# Fitting a nanobody to the strands of an RNase P protein

An exposed patch of β-strands poses a mixed chemical problem. A binder has to cover greasy side chains, accommodate the charges beside them, and avoid burying backbone groups without hydrogen-bond partners. Here the patch belongs to ribonuclease P protein component 1 from Sulfolobaceae, and the binder is a 126-residue nanobody.

Target: MRKNNFSFYDLIGGHLKIIAYSDHSLVGREGTIIYESERTIVIKDKRTFFTIIKANGIYEIDFKGQHITISGEALGGKPVKRLR

Starting nanobody: QVQLVESGGGSVQAGGSLRLSCAASGNTSSIDVYGWFRQAPGKEREGVAALIVIADEAYYADSVKGRFTVSLDNAKNTVYLQMNSLKPEDTALYYCAAVLNFIRLDEFDVNSYDYWGQGTQVTVSA

Residues are numbered sequentially along each chain, without an antibody numbering scheme. All structures and binding outcomes here come from computed models, not measurements.

At the start, the nanobody's CDR2 loop rests on the target's Ile34, Tyr35, Lys44 and Phe49, while CDR3 runs along the target from Arg47 to Thr51. Each candidate is made from the best design so far, the incumbent, and compared with it. Mutations are always in the nanobody.

## F108M

F108M is expected to weaken binding severely. Phe108 in CDR3 packs against the target's Arg47, but the methionine variant cannot be placed on the target with confidence. The ring may help in this setting, though without a reliable structure the cause stays open. The starting design remains the incumbent.

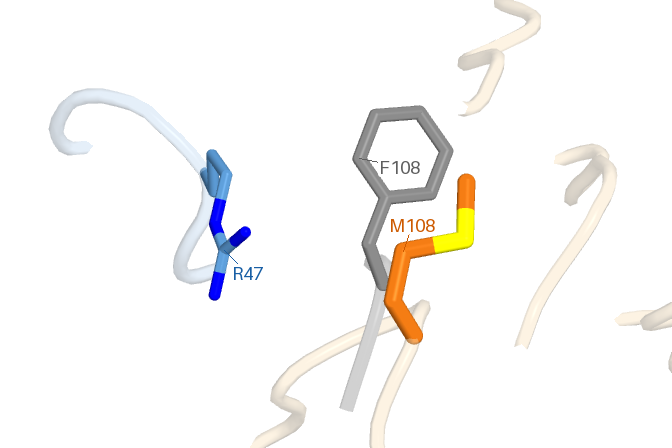
F108M near the target's Arg47, with the old side chain in gray, the new one in orange and target residues in blue. Only one of the repeated predictions is pictured each time, with dashes for its possible hydrogen bonds; the discussion ignores those that don't recur across predictions.

## V33A

The V33A variant is predicted to be the stronger binder and becomes the incumbent. Neither valine nor alanine at this CDR1 position keeps steady contact with the target. However, the nanobody's Phe102 shifts its packing from the target's Phe50 to Val42, so the smaller side chain may act indirectly, letting CDR3 settle differently.

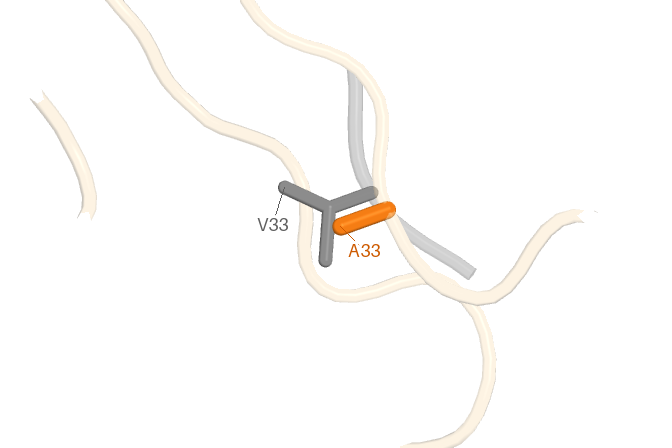
V33A, with no target residue close enough to be drawn.

## A55M

The modelled outcome of A55M is a large loss of binding, and the mutation is dropped. Ala55 in CDR2 touches the target's Ile34, and methionine reaches Phe49 as well. The added contact does not explain the loss, although a long side chain could be crowding a surface that other nanobody residues already cover.

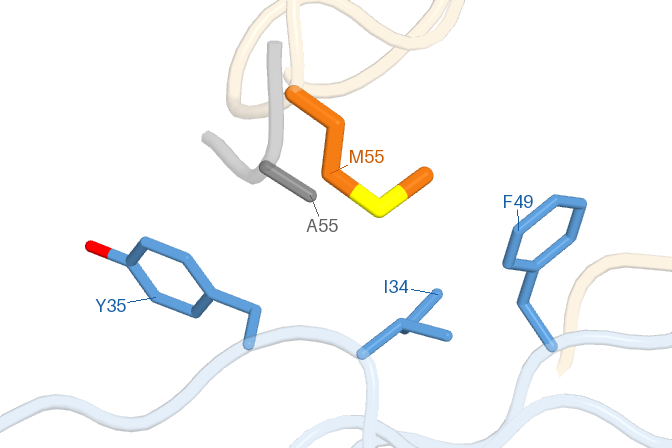
A55M beside the target's Ile34, Tyr35 and Phe49.

## I54V+D106T

I54V+D106T is predicted to perform on par with the incumbent, which stays. In CDR2, valine touches the target's Tyr35 as isoleucine does. In CDR3, threonine preserves aspartate's hydrogen bond to the target's Thr48 but not its packing there. The nanobody's Phe102 also leaves Val42, with little net consequence.

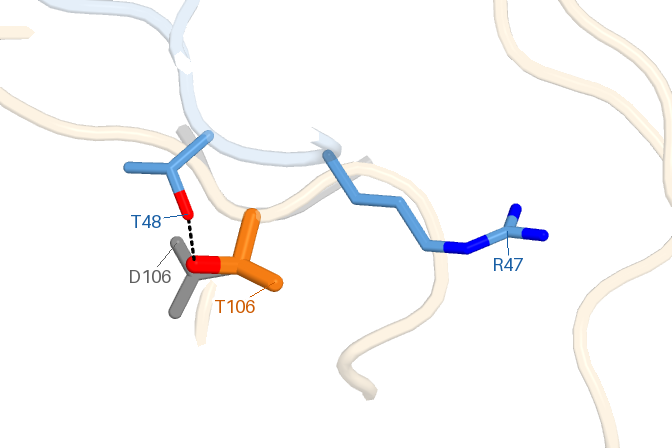
D106T beside the target's Arg47 and Thr48.

## I54F

I54F yields a tighter binder in the model and is carried forward. Phenylalanine keeps isoleucine's contact with the target's Tyr35 and extends to Val42. A broad ring bridging these hydrophobic neighbours plausibly outweighs the contact lost between the nanobody's Ala55 and the target's Ile34.

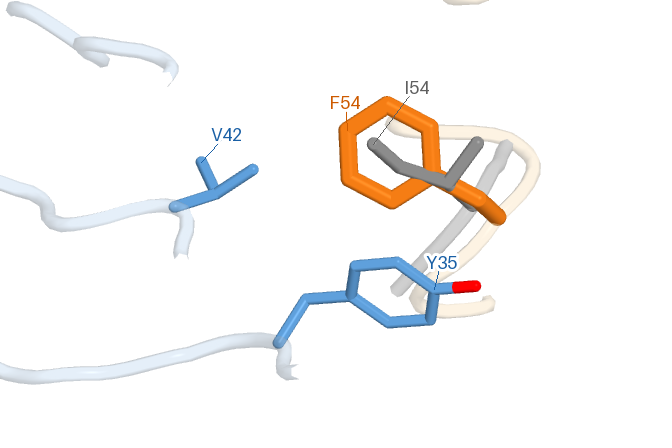
I54F with the target's Tyr35 and Val42.

## I52L+I103V

I52L+I103V is expected to leave binding about as it is, so the incumbent stands. Leu52 in CDR2 takes over isoleucine's packing against the target's Phe49. Val103 in CDR3 retains the hydrogen bond to the target's Thr51, which joins backbone to backbone and so can survive a side-chain swap.

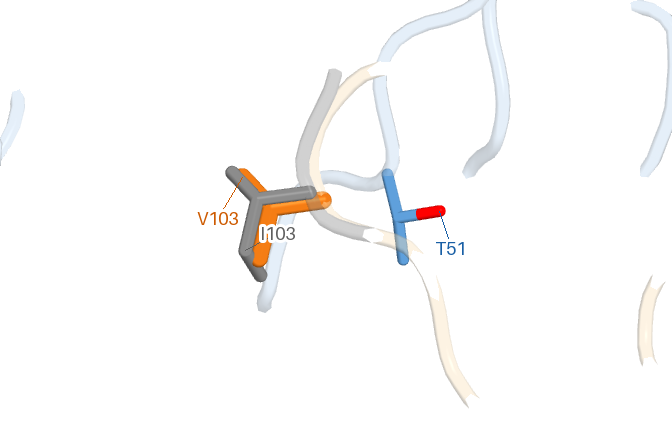
I103V next to the target's Thr51.

## E107W+F108M

E107W+F108M is modelled as the stronger binder and takes over as incumbent. Like glutamate, Trp107 in CDR3 bonds to the backbone of the target's Arg47 and packs against Arg47 and Phe49. Met108 keeps the contact with Arg47. Meanwhile, the nanobody's Asp106 leaves the target's Thr48 to pack against Arg47 and form a salt bridge with it.

An indole ring suits both arginine and aromatic neighbours, which may contribute. Because F108M alone fares so badly in the starting design, its effect may depend on context, and neither mutation's share here is isolated.

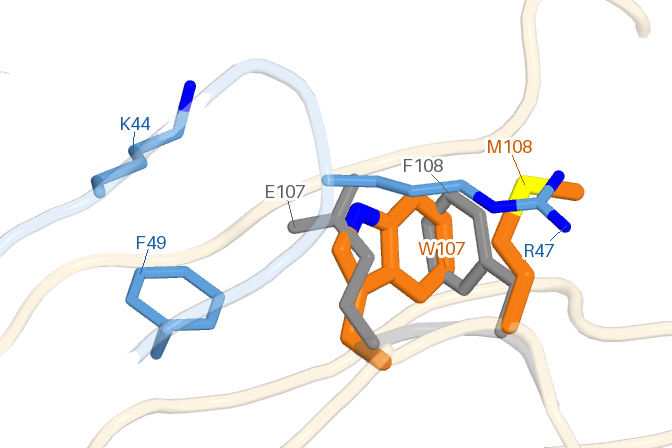
E107W+F108M among the target's Lys44, Arg47 and Phe49.

## I52V+L105F

The predicted outcome of I52V+L105F is no real change in binding, and the pair is not kept. Both positions still pack against the target's Phe49, and Phe105 in CDR3 preserves leucine's backbone hydrogen bond to it. Shrinking one hydrophobic side chain while enlarging the other appears to be tolerated.

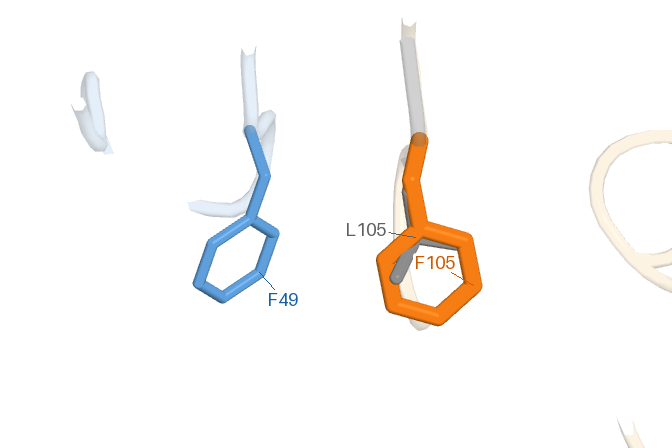
L105F against the target's Phe49.

## I103S+W107Q

I103S+W107Q is predicted to perform far worse than the incumbent and is discarded. Ser103 keeps the backbone bond to the target's Thr51. Gln107 still touches the target's Arg47 but loses tryptophan's backbone bond to it and the packing on Phe49, while the nanobody's Met108 also lets go of Arg47.

A new hydrogen bond from the nanobody's Tyr59 to the target's Lys44 does not compensate. This end of CDR3 seems to loosen, though either mutation could be responsible.

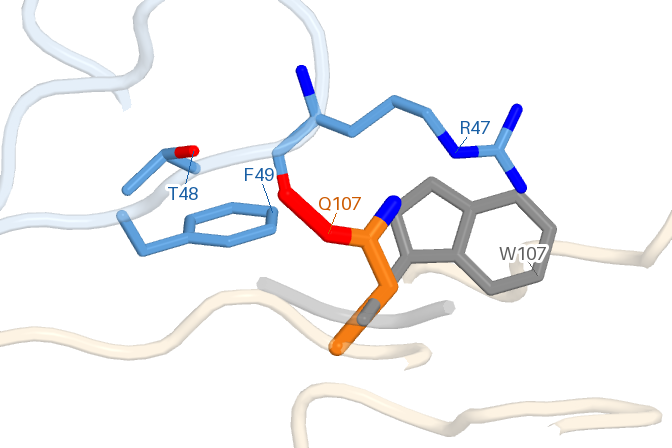
W107Q near the target's Arg47, Thr48 and Phe49.

## F54L+F102H

F54L+F102H yields a far looser binder in the model and is set aside. Leu54 holds the target's Tyr35 but no longer reaches Val42. His102 only grazes the target's Thr51, where phenylalanine makes a backbone hydrogen bond while packing against Val42 and Phe49. The nanobody's Ala55 regains the target's Ile34, but together the mutations strip away hydrophobic cover, a likely cause of the loss.

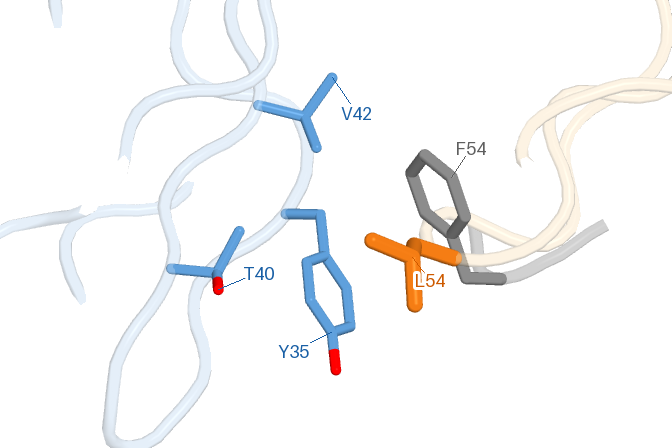
F54L with the target's Tyr35, Thr40 and Val42.

## Y59Q+D106Y

Y59Q+D106Y is expected to weaken binding sharply, so the incumbent holds. Gln59 in CDR2 keeps tyrosine's contact with the target's Phe49 but loses Lys44. Tyr106 touches the target's Arg47 but, being neutral, cannot preserve the salt bridge. The nanobody's Trp107 also slips off Phe49.

The nanobody's Glu57 gains a salt bridge to Lys44 and packing on Phe49, apparently too little in return. The damage cannot be assigned to one mutation.

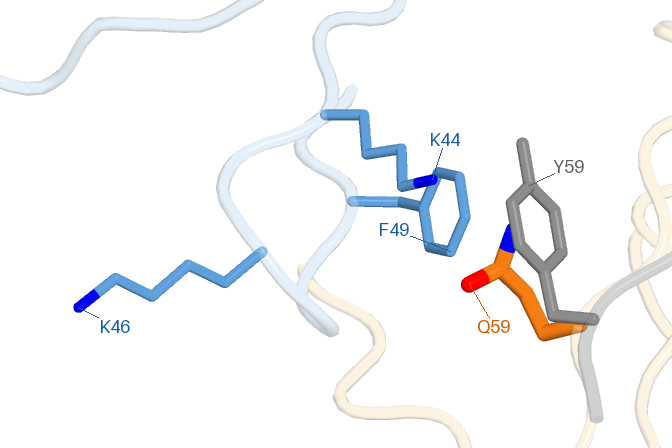
Y59Q near the target's Lys44, Lys46 and Phe49.

## F102W

The F102W variant is predicted to be the weaker binder, and Phe102 stays. Tryptophan keeps the packing on the target's Phe49 and the backbone bond to Thr51, but gives up Val42. The larger ring may be unable to sit where it can touch both hydrophobic residues.

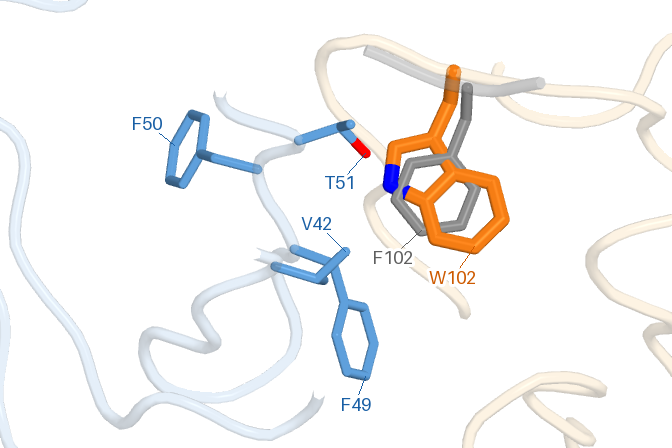
F102W among the target's Val42, Phe49, Phe50 and Thr51.

## I103N+W107Q

The computed outcome of I103N+W107Q is a large loss of binding, leaving the incumbent in place. Ile103 and Trp107 bond to the backbone of the target's Thr51 and Arg47 respectively, but the variant has no trustworthy bound structure to compare. As with I103S+W107Q, making both positions polar goes badly, and their effects cannot be separated.

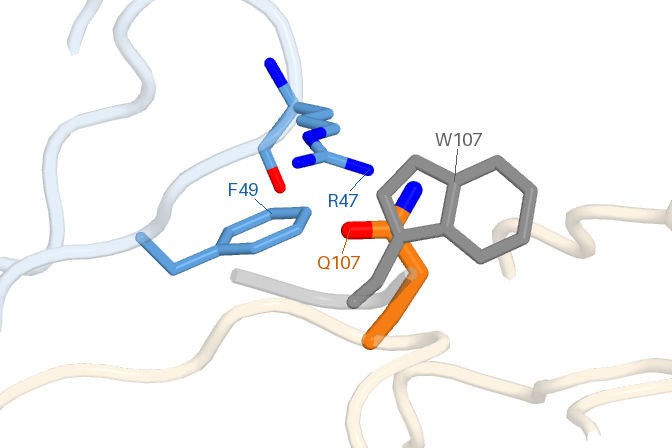
W107Q near the target's Arg47 and Phe49.

## E57F

E57F is predicted to perform worse than the incumbent and is not adopted. Glu57 in CDR2 hardly reaches the target's Ile34, whereas phenylalanine packs against it. The contacts do not account for the decline, though removing a negative charge near a basic patch might matter.

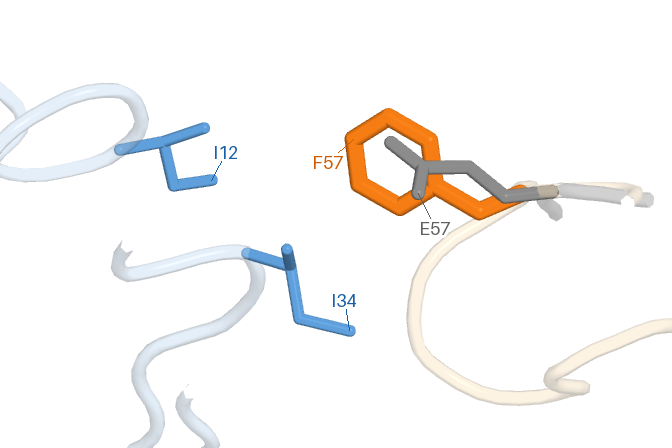
E57F with the target's Ile12 and Ile34.

## I52F

I52F yields a looser binder in the model, so Ile52 is retained. The new ring touches the target's Phe49 as isoleucine does, but the nanobody's Leu105 loses its own packing there. Since leucine and valine are tolerated at position 52 in paired mutations, phenylalanine may simply be too bulky for this shared space.

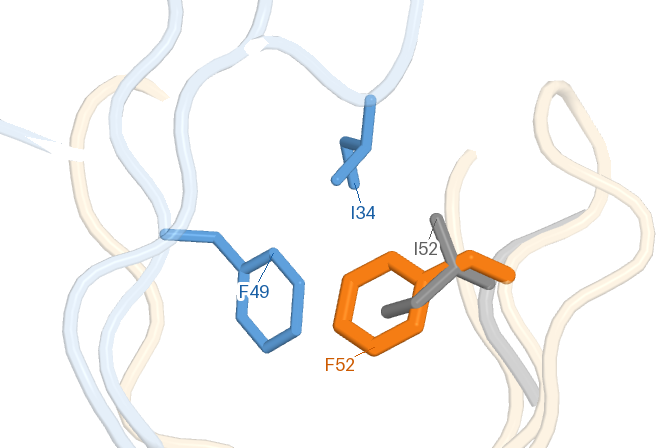
I52F beside the target's Ile34 and Phe49.

## L105F+M108G

L105F+M108G is expected to leave binding essentially unchanged, and the incumbent remains. Phe105 again preserves the backbone bond and packing with the target's Phe49, while glycine gives up most of methionine's contact with Arg47. With Trp107 present, the side chain at 108 may matter little, unless Phe105 offsets its removal.

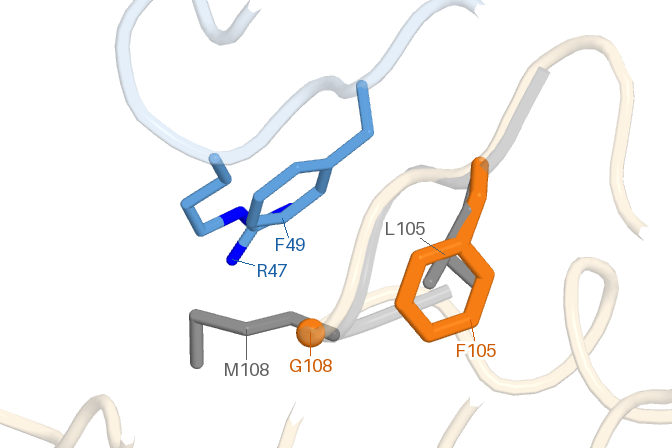
L105F+M108G with the target's Arg47 and Phe49.

## R104H

The R104H variant is modelled as neither stronger nor weaker, and it is not carried forward. Arg104 in CDR3 packs against the target's Phe50 but lies near the similarly charged Arg29. Histidine removes that pairing, keeps Phe50 and adds Thr48. The flat result suggests that the repulsion costs little.

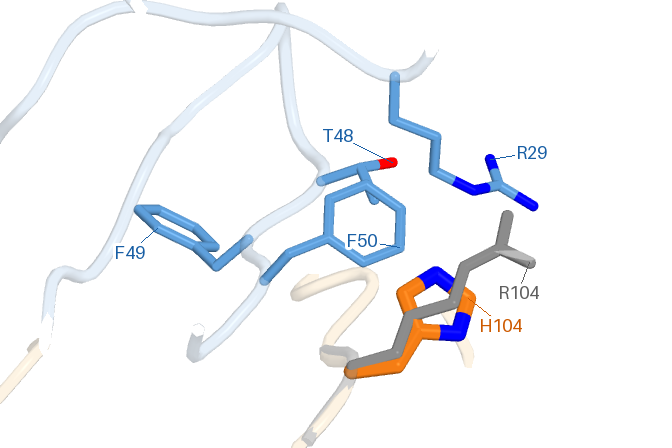
R104H among the target's Arg29, Thr48, Phe49 and Phe50.

## The resulting design

The best design carries V33A+I54F+E107W+F108M. It is predicted to bind far better than the starting nanobody, with a confidently modelled interface.

Final nanobody: QVQLVESGGGSVQAGGSLRLSCAASGNTSSIDAYGWFRQAPGKEREGVAALIVFADEAYYADSVKGRFTVSLDNAKNTVYLQMNSLKPEDTALYYCAAVLNFIRLDWMDVNSYDYWGQGTQVTVSA

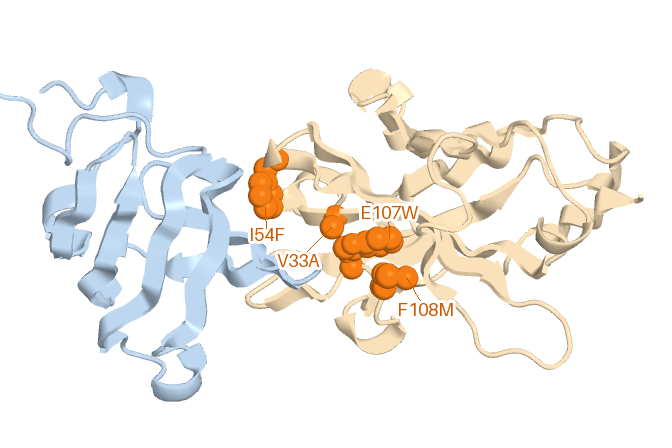
The final complex, with the target in pale blue, the nanobody in pale orange and the side chains that differ from the start as orange spheres.

## What this target wants

The predictions favor a CDR3 that pairs with the target's exposed backbone, with nanobody positions 102 and 103 bonding to Thr51, 105 to Phe49 and 107 to Arg47. Around that pairing they favor well-sized hydrophobic side chains. Phenylalanine at 54 spans the target's Tyr35 and Val42, and phenylalanine at 102 spans Val42 and Phe49. Phe49 is the hub, also met by an aliphatic residue at 52, Tyr59, leucine or phenylalanine at 105, and Trp107.

At the target's Arg47, the favored arrangement combines Trp107 with a salt bridge from Asp106, although neither is tested alone. Position 104 accepts arginine or histidine, and the needs of 108 seem to depend on its surroundings. Away from the interface, alanine is preferred to valine at 33.

The models argue against making 103 and 107 polar together, and against the paired removal of the rings at 54 and 102, or of Tyr59 and Asp106. They also discourage added bulk at 52, 55, 57 and 102, where a larger side chain lowers predicted binding even when it gains a contact.